The target is the transcription factor WhiB from Streptosporangiaceae.

Target sequence: MTGLPPCPGTHLPPAKPGAEELRWIPDHGRSDRVRVLAHTCTLCRVVSYELCSAGGLHFIRRIERTRSDAVMVRETERLPAARMEPIWARLLKGNAR

Starting nanobody, numbered sequentially along the chain: EVQLVESGGRLVRTGGSLRLSCAASGYTSEINFTGWFRQAPGKEREVVAAILSKTDFTWYADSVKGRFTISRDNAKNTVYLQMNSLKPEDTAVYYCARRDGPFIRLRRLSDWDYWGQGTQVTVSS

The predicted pose of the binder on its target:
């Protein structure tokens, strides 16, 4: 139990005033394969995010845990990498939520 | 329609390690949760770990954090529970369970859609 590993991902700053409100929606249906390209810390925050790829498109997955141990999963729309990666960058800097 | 089969339970000594497997068959949603539960004699069934499909998200009960690791092998449609530093209080029947969809209350047994039949783990002092 000693020597716990370091946090397994980036910690996000709090969202800044004027941060872009992303559209979070239920899963868009079946995909054969989703690859997680990057993620925020899964241990230290009640919300974690994943940058994902499926079918040649990118999207962001939001995984929220509550004090009652409920887990809710939502996603952005799926877009080409050139459009989604700047959104991911804004999320990491507190300029989207 | 989903069938879950646990395996790997056996007798081990305190401090030992054991890996449980939960093999799934049948149709399931793209977004799903698999959980490991345990039930000791005379006690209520409790969730010890859970994993979300197609992502690195995992969850652990405080009593097992640092000792248990949940993982999956998508090619084999199998979820694993690696149990290290086992203690006598870990003795229980271990069950895997599956929840289809993007929402669960992990500790609410009725939210879990499918259950395996269980595998016995016994930890001797």
């Amino acid at each position: 139990m000693t020597g716990l590993p370091p946090c397994p991902g980036t910690h996000l700053p709090p969202a800044k005033p004027g941060a872009e409100e992303l559209r979070w929606i239920p899963d868009h249906g079946r995909s054969d394969r989703v690859r997680v390209l990057a993620h925020t810390c899964t241990l230290c925050r009640v919300v974690s995010y994943e940058l994902c790829s499926a079918g040649g498109l990118h999207f962001i997955r939001r995984i929220e845990r509550t004090r009652s141990d409920a887990v809710m999963v939502r996603e952005t729309e799926r877009l080409p990498a050139a459009r989604m990666e700047p959104i991911w960058a804004r999320l990491l800097k507190g300029n989207a939520r | 329609e989903v069938q879950l089969v646990e395996s790997g339970g056996r007798l081990v000594r305190t401090g030992g390690s054991l890996r449980l497997s939960c093999a799934a068959s049948g149709y399931t949603s793209e977004i799903n949760f698999t959980g490991w539960f345990r039930q000791a004699p005379g006690k209520e069934r409790e969730v010890v770990a859970a994993i979300l499909s197609k992502t690195d998200f995992t969850w652990y009960a405080d009593s097992v954090k640092g000792r248990f690791t949940i993982s999956r092998d998508n090619a084999k449609n199998t979820v694993y529970l690696q149990m290290n530093s086992l203690k006598p209080e870990d003795t229980a029947v271990y069950y895997c369970a599956r929840r289809d969809g993007p929402f669960i209350r992990l500790r609410r047994l009725s939210d879990w859609d499918y259950w395996g039949q269980g595998t016995q783990v016994t930890v001797s002092s």

Every structure and outcome here comes from a computational prediction, and none has been confirmed by experiment.

The first candidate carries Ile31Glu in CDR1, and predicted binding is reduced. The original isoleucine rests against the target's Asp27, whereas the variant cannot be placed on the target with confidence. A glutamate here would bring two negative charges together, a plausible reason for the loss. The starting nanobody remains the working design.

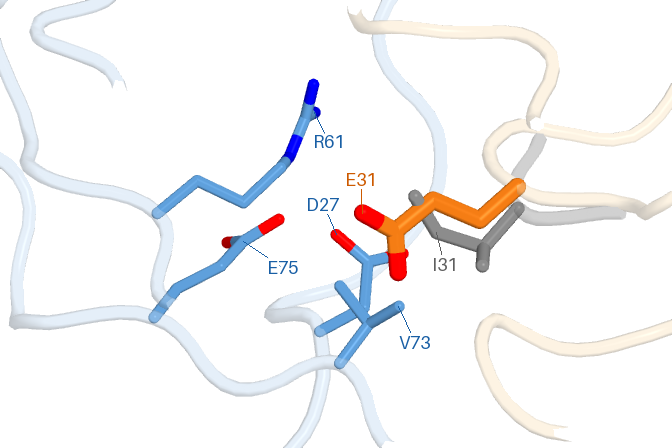
Ile31Glu is overlaid on the earlier pose, with the old side chain in gray, the new one in orange, and target residues Asp27, Arg61, Val73 and Glu75 in blue. These views use one predicted model apiece and draw its polar contacts as dashes; the text counts only contacts that most of the models share.

Tyr27Phe leaves predicted binding essentially unchanged. Neither aromatic ring at this CDR1 position holds a consistent contact with the target, so the hydroxyl appears dispensable. The binder's Glu30 loses its packing against target Arg30 at no evident cost. The replacement is not kept.

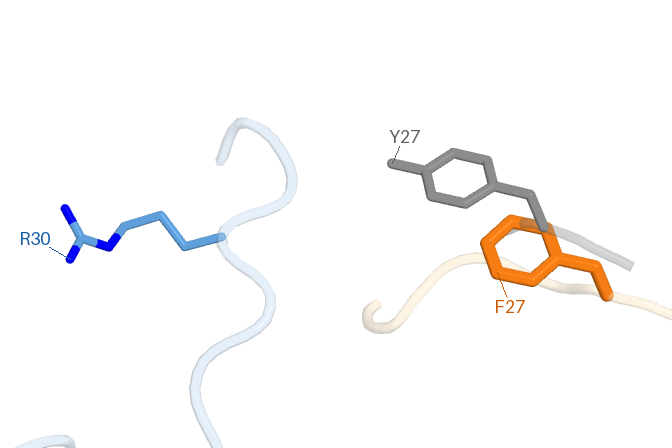
Tyr27Phe is shown with the target's Arg30.

With Leu106Phe + Arg107Leu in CDR3, computed binding goes down. In the working design, Leu106 makes a backbone hydrogen bond with target Asp69 and lies against target Asp69 and Val71, while Arg107 forms a salt bridge to the same aspartate. The variant has no reliable pose. Leucine cannot supply the charge pair, and phenylalanine may fit poorly, but their effects cannot be separated.

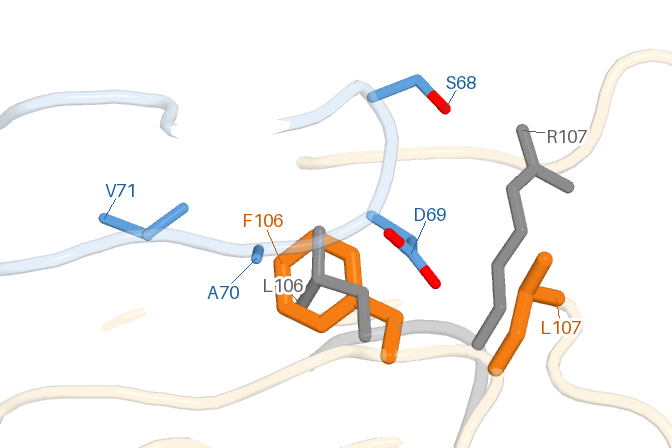
Leu106Phe + Arg107Leu is shown beside target residues Ser68, Asp69, Ala70 and Val71.

Thr28Glu + Pro102Ile is computed to be unfavorable. Thr28 in CDR1 has no lasting contact, but Pro102 in CDR3 both touches target Val73 and pairs with its backbone. No dependable complex emerges after the change. A branched side chain might disturb that pairing, although the added negative charge in CDR1 could also be responsible.

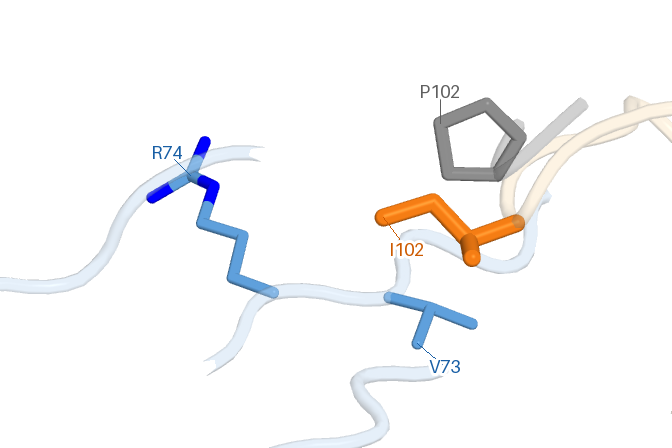
Pro102Ile is overlaid on the earlier pose, near target Val73 and Arg74.

Ser29Gly + Glu30Asp makes no clear difference to the modelled interaction. The binder's Glu30 lies against target Arg30 and Ser31, close to the like charge of target Asp27. The shorter aspartate contacts target Gly29 and Ser31 and hydrogen bonds to the Ser31 backbone. The new glycine grazes the target where serine had no stable contact, and binder Ile31 now meets target Val73. These shifts bring no net gain, and neither replacement is retained.

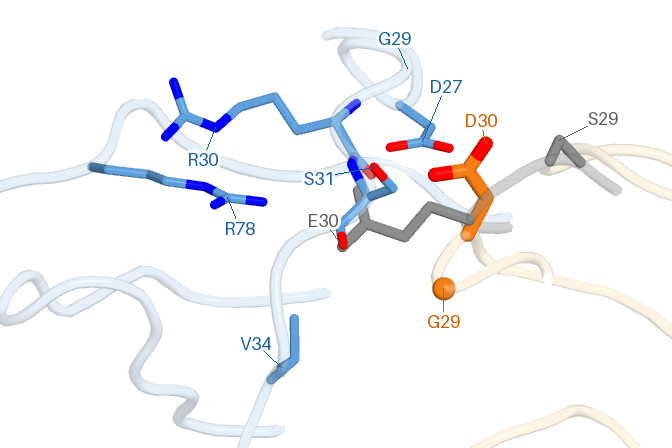
Ser29Gly + Glu30Asp is shown with target residues including Asp27, Gly29, Arg30 and Ser31.

For Glu30Ser + Pro102Gly, predicted binding is about the same. Serine removes the negative charge near target Asp27 and hydrogen bonds to the backbone of target Arg30. Glycine preserves the backbone pairing with target Val73 but gives up proline's packing. Elsewhere, binder Tyr27 gains a hydrogen bond to target Ser31, and binder Lys54 loses its bond to target Arg61. Gains and losses may cancel, and the working design stays as it is.

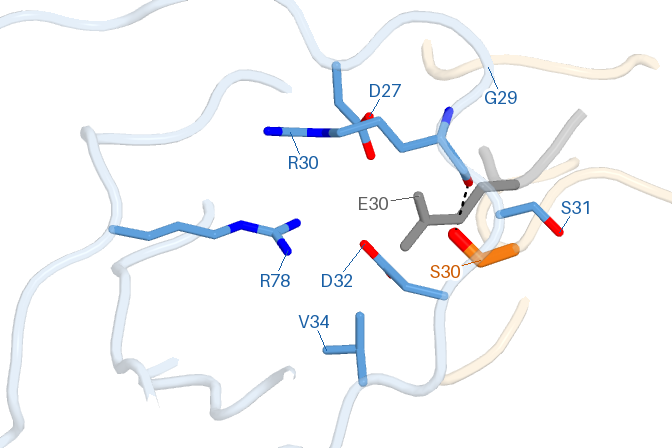
Glu30Ser is shown among target residues including Asp27, Arg30, Ser31 and Asp32.

The next candidate, Lys54Gly + Asp56Val in CDR2, improves predicted binding. Lys54 reaches the target's Val34 and the backbone of its Asp32; glycine gives up those contacts but keeps a backbone hydrogen bond to target Arg61. Asp56 bonds through its backbone to target Glu50, placing two acids near each other. Valine retains that bond and adds packing against target Val36, His39 and Glu50, while binder Leu52 loses contact with target Val73. Trading likely repulsion for nonpolar contact is a reasonable explanation, though neither replacement is tested alone. Both enter the working design.

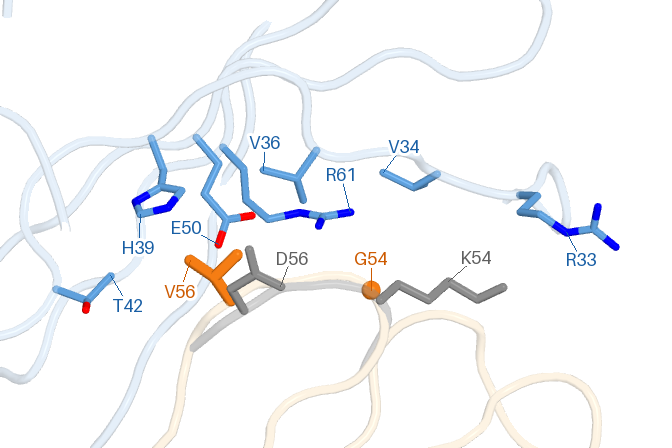
Lys54Gly + Asp56Val is shown with target residues including Val34, Val36, His39, Glu50 and Arg61.

With Phe33Leu + Leu106Asp, the modelled interaction gets much weaker. Phe33 in CDR1 and Leu106 in CDR3 both rest on target Val71, and the variant finds no convincing placement. The pair probably strips nonpolar cover from that valine while setting a negative charge beside target Asp69.

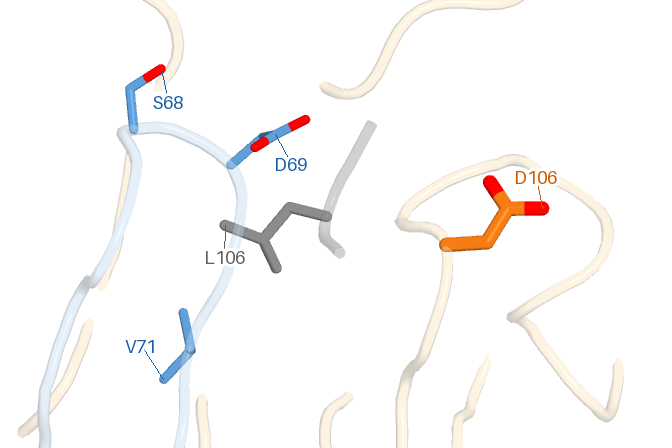
Leu106Asp is overlaid on the earlier pose, beside target Ser68, Asp69 and Val71.

Leu52Ala + Arg107Ala reduces predicted binding. In the working design, Leu52 in CDR2 contacts target Ile63, and Arg107 lies against target Asp69. The variant's pose is too uncertain to interpret. Alanine is probably too short to maintain either contact, but which loss matters more is unresolved.

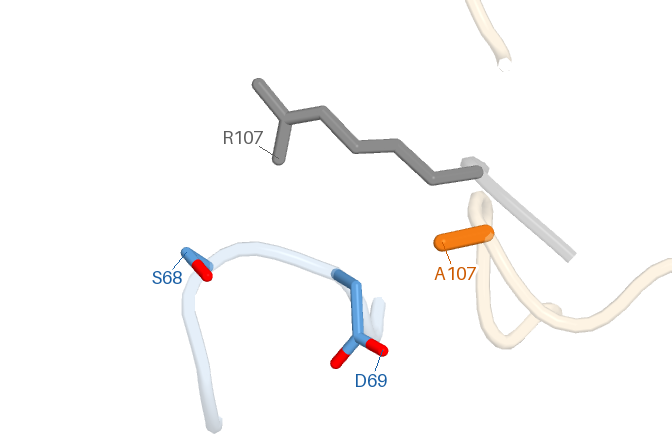
Arg107Ala is shown with target Ser68 and Asp69.

Pro102Gly on its own leaves computed binding roughly level. Proline's contact with target Asp27 in this design disappears, while the backbone hydrogen bond to target Val73 survives. This suggests that the main chain matters more here than the ring does. The working design keeps proline.

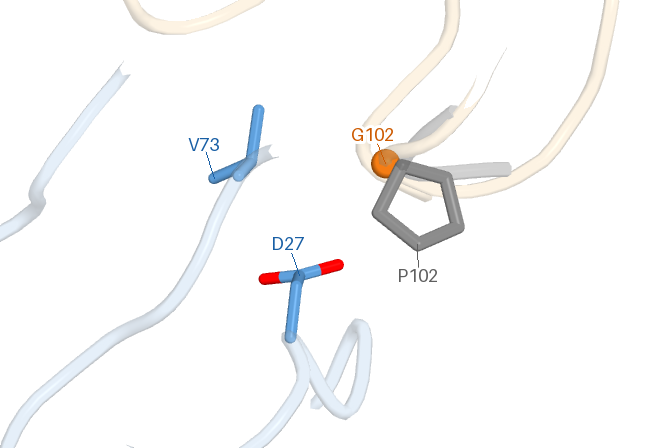
Pro102Gly is shown with target Asp27 and Val73.

When Glu30Ser + Leu52Ile is introduced, computed binding goes up. Glu30 at this stage only leans on target Ser31, whereas serine hydrogen bonds to target Asp27 and to the backbone of target Arg30, against which it also packs. Isoleucine contacts target Ile63, just as leucine does. The visible gains are at the serine, yet Glu30Ser gave no advantage in its earlier pairing, so the isoleucine or the altered CDR2 may contribute. Both replacements are carried forward.

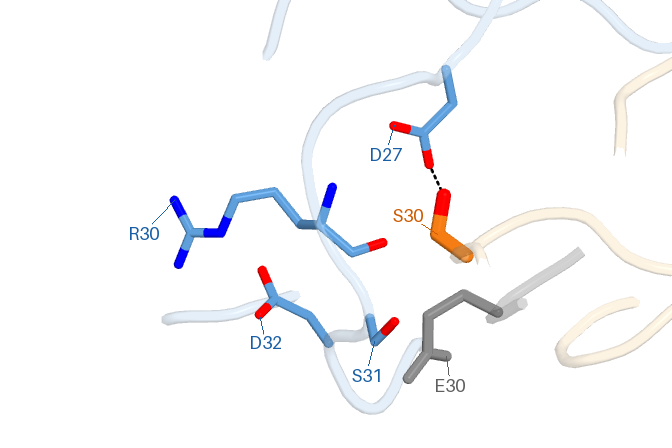
Glu30Ser is shown with target Asp27, Arg30, Ser31 and Asp32.

Val56Pro + Pro102Gly weakens the modelled interaction. Proline at binder position 56 touches target His39, Thr42 and Glu50, but valine's contact with target Val36 and its backbone bond to Glu50 are gone. Proline has no amide hydrogen to donate, which fits the missing bond. Glycine again pairs with target Val73 without packing against it. Because Pro102Gly alone was neutral in the previous working design, Val56Pro is the likelier cause.

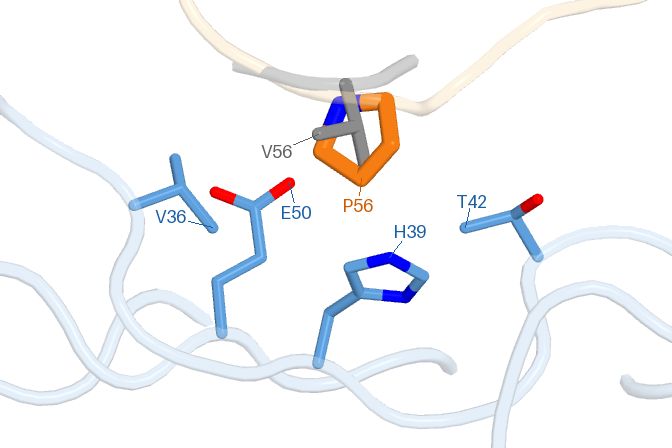
Val56Pro is shown with target Val36, His39, Thr42 and Glu50.

Phe57Ser, in CDR2, is computed to be unfavorable. The phenylalanine ring spans the target's strand residues Ile63 and Val71, while serine reaches only Ile63. A small polar group apparently cannot cover this hydrophobic surface as well, and phenylalanine stays.

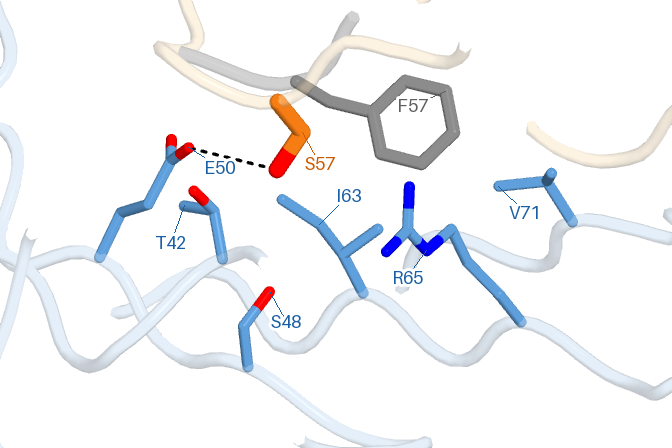
Phe57Ser is shown with target residues including Ile63, Arg65 and Val71.

With Leu106Pro, predicted binding is greatly reduced. Leucine supplies both backbone pairing with target Asp69 and packing against target Asp69 and Val71; the proline variant yields no trustworthy pose. Proline removes an amide hydrogen, restricts the backbone and has less reach, so it may disrupt both roles. As a single replacement, it shows that position 106 is sensitive in its own right.

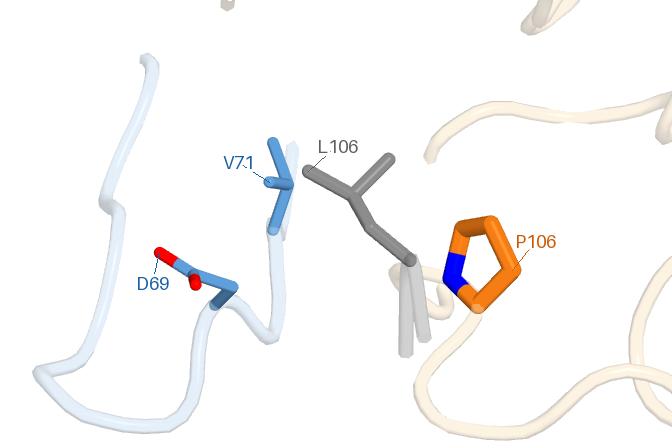
Leu106Pro is overlaid on the earlier pose, next to target Asp69 and Val71.

Thr55Ser makes the modelled interaction stronger. Threonine at this CDR2 position presses against target Glu50, Arg61 and Ile63, whereas serine forms a hydrogen bond to Glu50. In addition, the backbone of binder Ser53 bonds to target Arg61, and binder Ile31 gains contact with target Glu75. Removing the methyl group may let the hydroxyl and its loop settle into a better polar fit. Serine joins the working design.

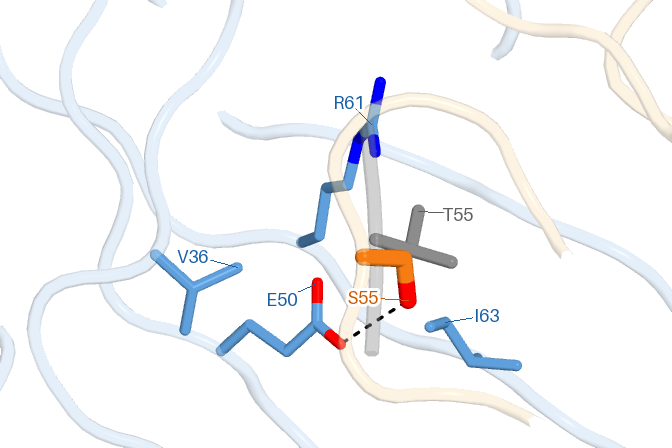
Thr55Ser is shown with target Val36, Glu50, Arg61 and Ile63.

For Ser55His + Pro102Phe, computed binding falls sharply. Histidine still hydrogen bonds to target Glu50, adds a bond to target Arg61, and packs against both and against target Ile63. Phenylalanine keeps the backbone pairing with target Val73 but packs against target Pro26 and Met72 instead. Meanwhile, binder Ile31 loses target Val73 and Glu75, and binder Ser53 loses its bond to target Arg61. The larger side chains may displace their neighbors, though the contacts do not fully explain so large a drop or assign it to either replacement. Neither is kept.

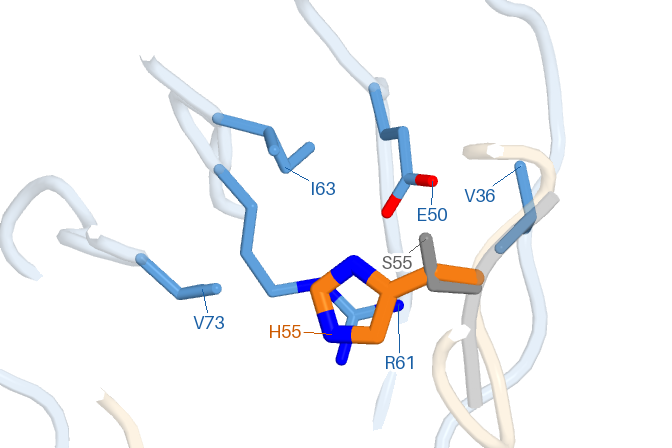
Ser55His is shown with target residues including Glu50, Arg61, Ile63 and Val73.

The best design overall carries Glu30Ser + Leu52Ile + Lys54Gly + Thr55Ser + Asp56Val. Its predicted binding is greatly improved over the start, and its interface is modelled with moderate confidence.

Final sequence: EVQLVESGGRLVRTGGSLRLSCAASGYTSSINFTGWFRQAPGKEREVVAAIISGSVFTWYADSVKGRFTISRDNAKNTVYLQMNSLKPEDTAVYYCARRDGPFIRLRRLSDWDYWGQGTQVTVSS

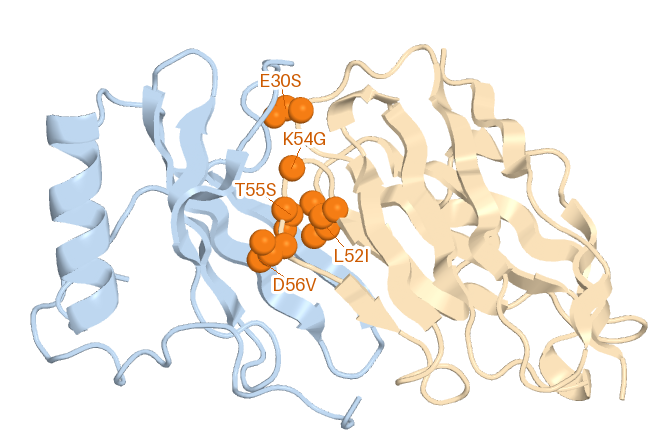
The whole final complex is shown with the target in pale blue, the binder in pale orange, and the side chains that differ from the start as orange spheres.

The predictions favor a binder whose CDR3 runs along the target's strand, with binder positions 102, 104 and 106 pairing backbone to backbone with target Val73, Val71 and Asp69. Proline or glycine serves at 102, and leucine is preferred at 106, followed by Arg107 to meet the charge of target Asp69. They also favor hydrophobic cover for target Ile63 and Val71, supplied by the binder's Phe33, Ile52, Phe57 and Leu106, with binder Ile31 resting on target Val73 and Glu75.

Near the target's Glu50 and Arg61, the preferred CDR2 is compact, with glycine at 54, serine at 55 and a nonpolar valine at 56. In CDR1, a small neutral serine at 30 bonds to the target's Arg30 backbone. Of the retained replacements, only Thr55Ser is shown to help predicted binding alone; the others are supported as pairs.

The predictions disfavor an acid at binder position 31, serine in place of the ring at 57, and proline at 106 and probably at 56, where the backbone makes hydrogen bonds. Less certainly, since the evidence comes from paired replacements, they argue against acids at 56 and 106, bulky side chains at 55 and 102, smaller ones at 33 and 52, and loss of the arginine at 107.